# Side-chain swaps in a minibinder against a DUF4143 domain-containing protein

The target is a bacterial DUF4143 domain-containing protein.

Target sequence: MFLEKLIQFLSENIGNLFSAKNISDYLKSQHTTISVNQIQSYTEYLNNAFLIHRVERYDLIGKRVFEIGEKYYFENMGIRNIVIGYRITDKAKILENLVYNHLLYKGYDIKVGYYGDKEIDLIGEKNGEKLYIQVALKIDSDKTAEREFGNLLKIQDNYPKIVVTEDTFSGNSYEGIRHCPIRQFLME

Starting minibinder: MSFIQMLEDFIRFFSRLLRKVQGLLREAQKSDSPKALADQVSYRSMIRTIRRVIKFAQIKKAEEEAQ

Here is the predicted structure of the unmutated complex.
């Protein structure tokens, strides 16, 4: 059934950027032909029913939402895990979804950010205040640190910037950017 | 594919998923272990979400049929 394949795709691709066209092309490769318009209708409905949440892309330099490409997250991670099963290779994606759900619970409006060609995993906005978050399993190399902290350093405002990780061996900050273990972040 | 057909697909799929999770809840209720108790909490949360999705589809279907 098409709907089951769509939900499986969304479950496998939490936190990944794609469009309705990308979903259509994937399903066509799986011998299921469905129009972009139908996929948009199904995903919009799932969003309105609060099974999934659609997150738009935001250009931080141009201060506008992109027309194409978004992320989807699950409201209930248990349902995602029942659909496709839990896999250890999914851990990074699951952490990102947990951070998203926490921000939503705290009342933030959430987008995926871009500063030039650099991605910011989550931008939260609440009552005129902004929050910028990168999520990673760990910071275990100079390359990873440069990416996660470096992307946030490019943002030229004084709103909080946080790197959230699973590991607990990180420092408290890096050039004014907070480094927070996820267990601590989810309690805040 | 019509809007009503889409809603019927949603109702069928999520009703099947609901029955699956209800079975998992009944199985978890046979034990008092910490894992079984945690699973029960998780399954009840999933059931609540699935029922919301089904109800939303049922309401929208009724609205469409009334037009």
């Amino acid at each position: 059934m098409f709907l089951e394949k769509l939900i499986q795709f969304l479950s496998e691709n939490i936190g990944n950027l794609f469009s309705a066209k990308n979903i259509s092309d994937y399903l066509k490769s799986q011998h299921t032909t469905i129009s972009v318009n139908q996929i948009q209708s199904y995903t919009e409905y799932l969003n309105n029913a609060f099974l999934i949440h659609r997150v738009e892309r935001y250009d931080l330099i141009g201060k506008r939402v992109f027309e194409i490409g978004e992320k989807y997250y699950f409201e209930n991670m248990g349902i995602r895990n029942i659909v496709i099963g839990y896999r250890i290779t999914d851990k990074a994606k699951i952490l990102e979804n947990l951070v998203y759900n926490h921000l939503l619970y705290k009342g933030y409006d959430i987008k995926v950010g871009y500063y030039g060609d650099k991605e910011i995993d989550l931008i939260g906005e609440k009552n005129g205040e902004k929050l910028y978050i990168q999520v990673a399993l760990k910071i275990d190399s100079d390359k990873t640190a440069e990416r996660e902290f470096g992307n946030l350093l490019k943002i030229q405002d004084n709103y909080p910037k946080i790197v959230v990780t699973e590991d607990t061996f990180s420092g408290n900050s890096y050039e004014g950017i907070r480094h927070c273990p996820i267990r601590q972040f989810l309690m805040e | 594919m019509s809007f009503i057909q889409m809603l019927e697909d949603f109702i069928r799929f999520f009703s099947r998923l609901l029955r699956k999770v209800q079975g998992l809840l009944r199985e978890a209720q046979k034990s008092d272990s910490p894992k079984a108790l945690a699973d029960q909490v998780s399954y009840r949360s999933m059931i609540r979400t699935i029922r919301r999705v089904i109800k939303f589809a049922q309401i929208k279907k009724a609205e469409e049929e009334a037009q």

Every structure and binding outcome here comes from computation, not from experiment.

1. The first variant puts M6L and K20Y into helix 1 of the starting binder, where M6 rests against target S41, Y42 and Y45, and K20 against target I82. Following these swaps, the complex is predicted to be less stable, so the start remains the running best. Y20 still meets I82, but L6 keeps only Y42, which loses its contacts with binder M1 and D9. Thinner packing there may be responsible, though the pair does not separate the swaps.

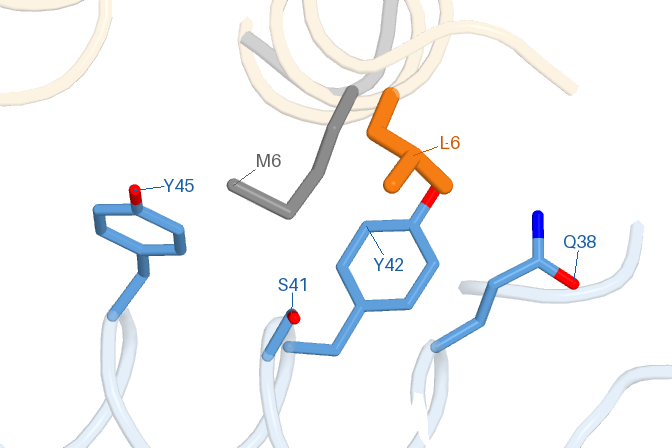
M6L beside target Q38, S41, Y42 and Y45, with the old side chain gray, the new one orange and target residues blue. In every panel, a dashed line is a polar contact in that particular model; the description keeps to bonds found in a majority of the models.

2. F13Y adds a hydroxyl to a helix 1 ring that touches target M1, L3, E4 and I7. In silico, this variant's affinity improves, and it becomes the running best. Y13 retains L3, E4 and I7 and shows no new hydrogen bond, so the contacts do not explain the gain.

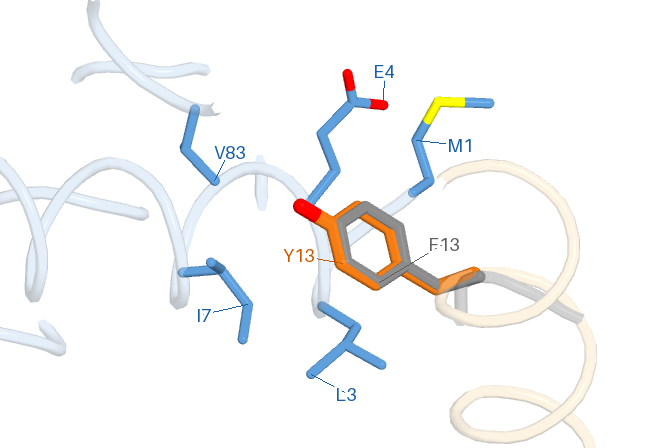
F13Y with target M1, L3, E4, I7 and V83.

3. M6L now comes alone, replacing the methionine that spans target S41, Y42 and Y45. Applied to the running best, it is predicted to disfavor binding and is dropped. L6 holds S41 and Y42 but loses Y45. Branched leucine probably cannot match the reach of the flexible methionine.

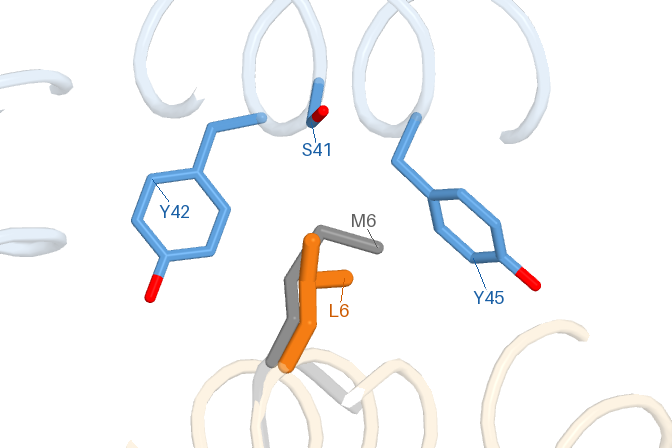
M6L with target S41, Y42 and Y45.

4. Y13F and F14W change neighbors in helix 1: Y13 touches target L3, E4 and I7, while F14 sits against target I7, L46 and L51. Here the pair sharply lowers predicted binding, and neither is kept. F13 loses L3, W14 trades I7 and L46 for target I79, and binder M1, M6 and D9 each lose a contact. Undoing the earlier gain presumably costs something, and the bulky indole may also displace the helix.

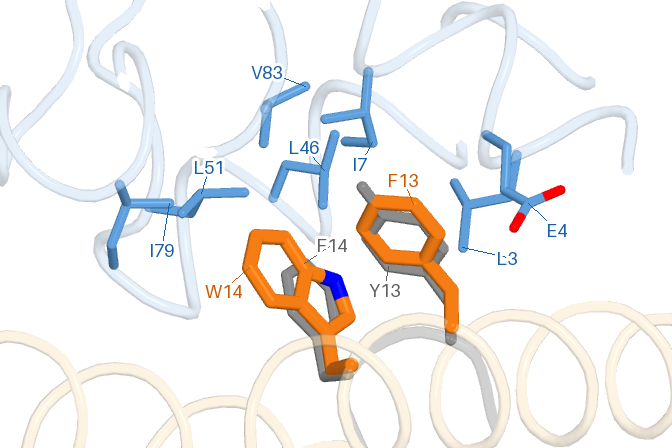
Y13F and F14W with target L3, E4, I7, L46, L51 and I79.

5. F10Y alters the helix 1 ring lodged among target L3, Y42, Y45 and L46. The binder bearing it is expected to engage the target less tightly than the running best does, so F10 stays. Y10 keeps those neighbors and adds a hydrogen bond to the Y42 backbone. That bond may not repay the cost of stripping water from a hydroxyl in such a nonpolar site.

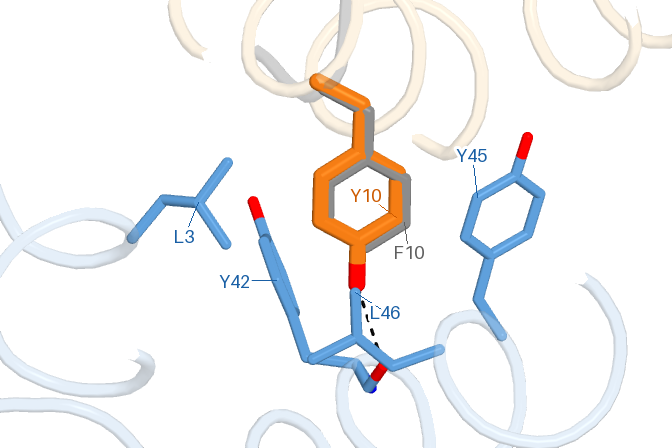
F10Y with target L3, Y42, Y45 and L46.

6. P34K replaces a helix 2 proline that has no lasting contact with the target. Following this swap, the modelled complex is about equally stable, and the running best stands. The lysine finds no partner either, so the position probably lies outside the interface.

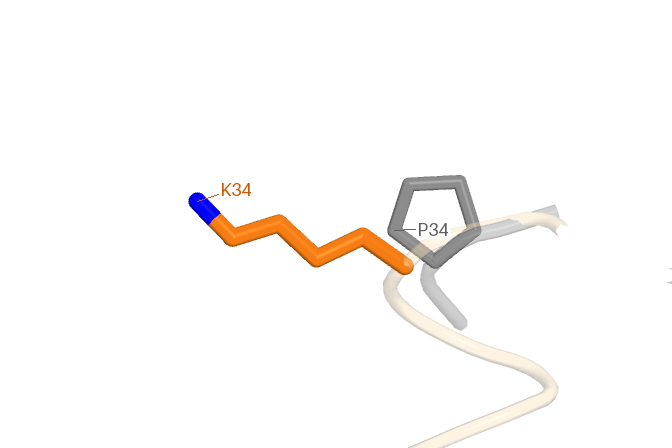
P34K, with no target residue near enough to draw.

7. D9P removes a helix 1 aspartate that hydrogen-bonds to target Y42. In silico, affinity declines steeply relative to the running best, and the swap is discarded. P9 only grazes target L3, binder M1 leaves Y42, and binder F3 picks up target Y45. Proline lacks the amide hydrogen that a helix relies on, so it may distort this stretch.

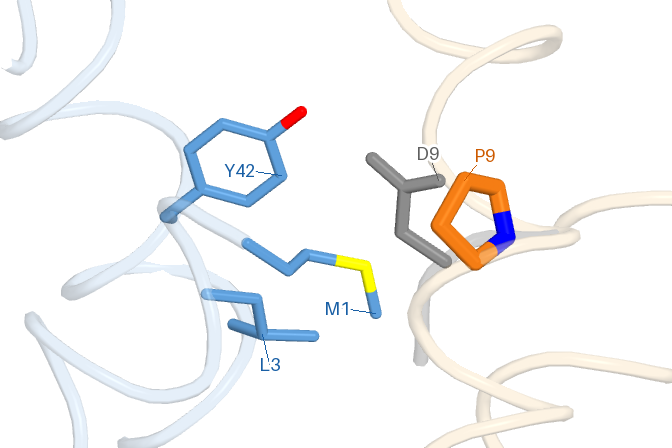
D9P with target M1, L3 and Y42.

8. F10D and K20V, both in helix 1, replace the ring among target L3, Y42, Y45 and L46 and the lysine beside target I82. Applied to the running best, they are predicted to disfavor binding and are not kept. D10 hydrogen-bonds to both tyrosines but gives up L3 and L46, V20 loses I82, and the binder's N-terminal contacts rearrange. A charge in a greasy site is a plausible cause, although K20V may contribute.

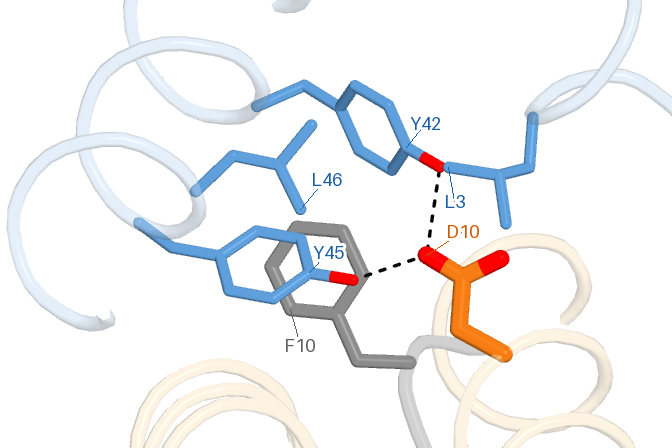
F10D with target L3, Y42, Y45 and L46.

9. L17M changes a helix 1 leucine that brushes target I79 and I82, and F56Y a helix 2 ring lying against target Y45, N48 and A49. Here the pair keeps predicted binding roughly steady, leaving the running best unchanged. M17 settles against I79, and Y56 keeps the old ring's partners. Both swaps are conservative, which may be why little changes.

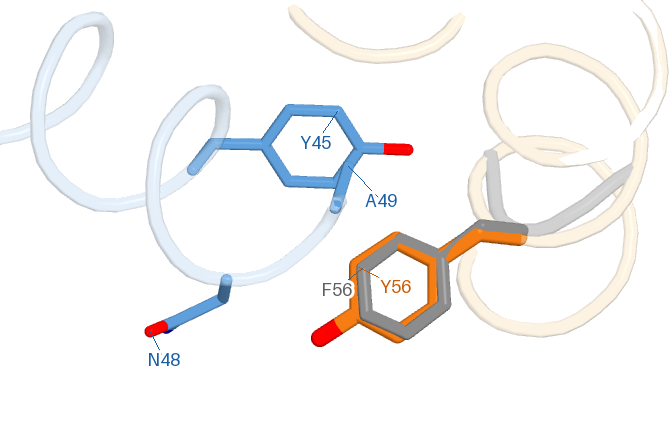
F56Y with target Y45, N48 and A49.

10. F10I and F56L make one ring on each helix aliphatic. F10 touches target L3, Y42, Y45 and L46, and F56 touches target Y45, N48 and A49. The binder bearing both is predicted to engage the target more tightly and becomes the running best. I10 lets go of L46, L56 of N48, and binder V53 of A49, while binder R52 gains a hydrogen bond to the A49 backbone and binder K60 meets Y45. Smaller side chains may let the helices seat better, but neither swap can be credited alone.

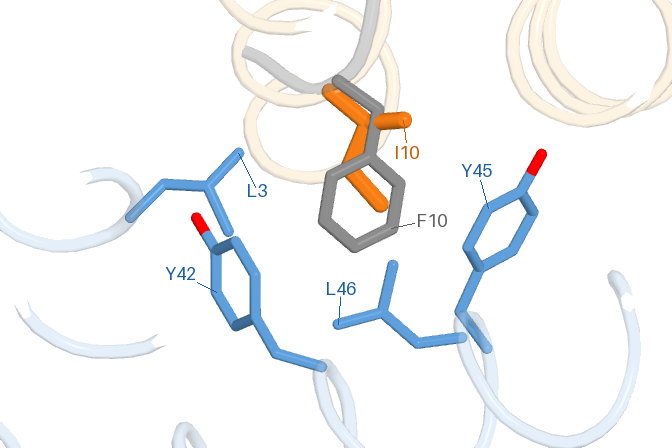
F10I with target L3, Y42, Y45 and L46.

11. R16P replaces the helix 1 arginine salt-bridged to target E4, and M46V shortens a helix 2 residue covering target G78, I79 and I82. Following these swaps, the modelled complex is about as stable as before, and neither is adopted. The salt bridge disappears, V46 loses I82, and binder I10, I50 and K60 each shed a contact. Binder L17 and V21 now reach I82, which perhaps compensates. Proline seems easier to accommodate here than at position 9.

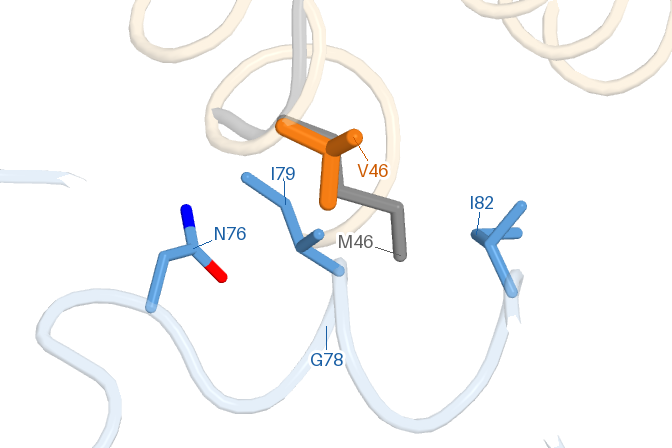
M46V with target N76, G78, I79 and I82.

12. M1E changes the binder's first residue, which leans on target Y42 from a loop. In silico, affinity is on par with the running best, so M1 stays. E1 makes no persistent contact, and binder I10 also loses Y42. The terminal methionine apparently contributes little.

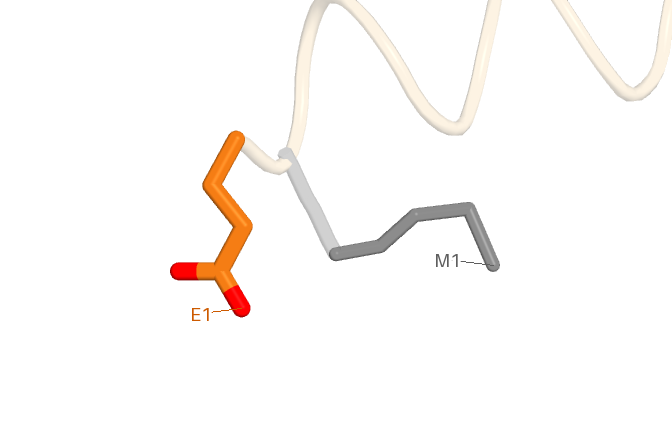
M1E, with the old binder laid onto the new pose and no target residue near enough to draw.

13. D9V puts valine in place of the helix 1 aspartate hydrogen-bonded to target Y42. Applied to the running best, it is essentially binding-neutral in the prediction and is not carried forward. V9 makes nonpolar contact with target L3 and Y42. The hydrogen bond therefore looks replaceable, suggesting that D9P suffers mainly from its effect on the backbone.

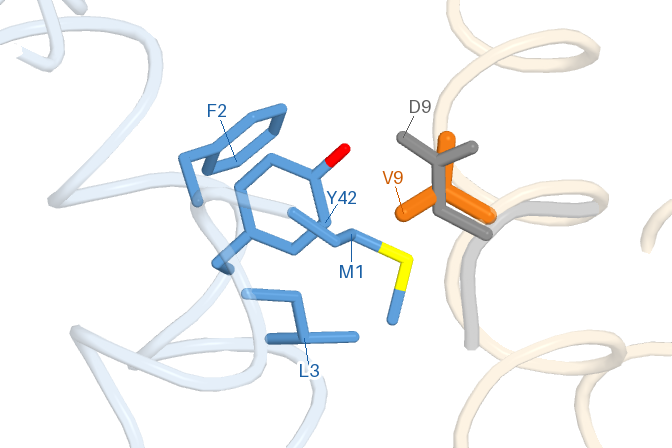
D9V with target M1, F2, L3 and Y42.

14. I50L and A57Y both fall in helix 2, where I50 touches target I79, and A57 sits against target Y45 with a backbone hydrogen bond to it. Here the swaps greatly lower predicted binding and are dropped. L50 keeps I79, while Y57 contacts target Y45 and A49 and hydrogen-bonds to the Y45 backbone. However, Y45 loses its contact with binder L7 and its hydrogen bond to the backbone of binder V53. Crowding by the new ring seems likely, though I50L may share the blame.

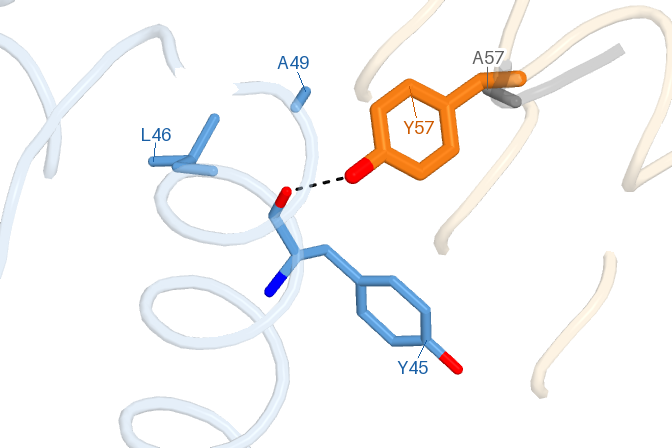
A57Y with target Y45, L46 and A49.

15. Y13I removes the helix 1 ring lying across target L3, E4 and I7. The binder bearing it is expected to engage the target less tightly than the running best does, so Y13 stays. I13 keeps L3 and E4 but loses I7, which binder F14 picks up. Isoleucine is probably too short to cover this patch as tyrosine does.

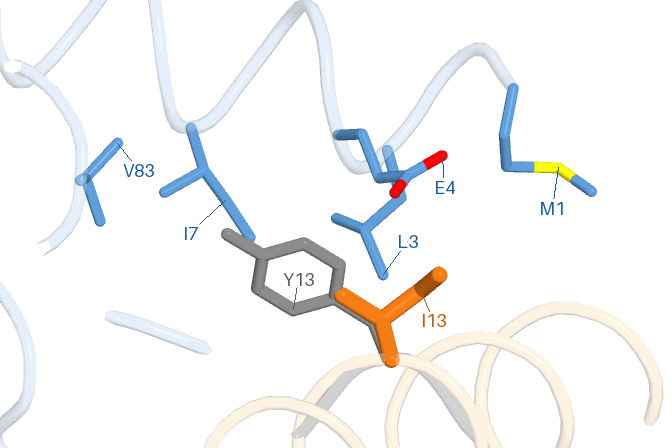
Y13I with target M1, L3, E4, I7 and V83.

The best design overall is variant 10, which carries F10I, F13Y and F56L. It is predicted to bind far better than the start, with a confidently modelled interface.

Final sequence: MSFIQMLEDIIRYFSRLLRKVQGLLREAQKSDSPKALADQVSYRSMIRTIRRVIKLAQIKKAEEEAQ

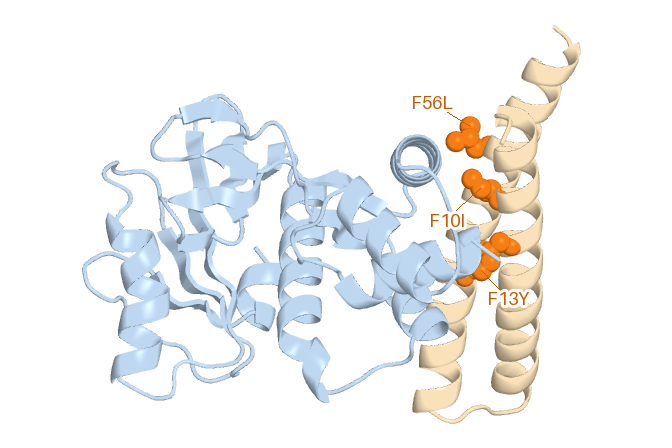
The whole final complex, with the target pale blue, the binder pale orange and side chains that differ from the start as orange spheres.

The predictions favor a largely nonpolar binder face around target Y42 and Y45: flexible methionine at binder position 6, isoleucine at 10 together with leucine at 56, and probably a small residue at 57. Tyrosine is the best residue tried at position 13, against target L3, E4 and I7. Binder F14 covers target L46 and L51, while binder M46, T49 and I50 gather around target I79. Binder S45 and R52 add hydrogen bonds, though neither is varied. Positions 1 and 34 look tolerant, and position 9 accepts valine.

The predictions disfavor leucine at binder position 6, proline at 9, tyrosine at 10 and isoleucine at 13. Aspartate at 10, tryptophan at 14 and tyrosine at 57 also look risky, though each appears only alongside another swap. Around target Y45, side chains that fit appear to matter more than added bulk or extra side-chain hydrogen bonds.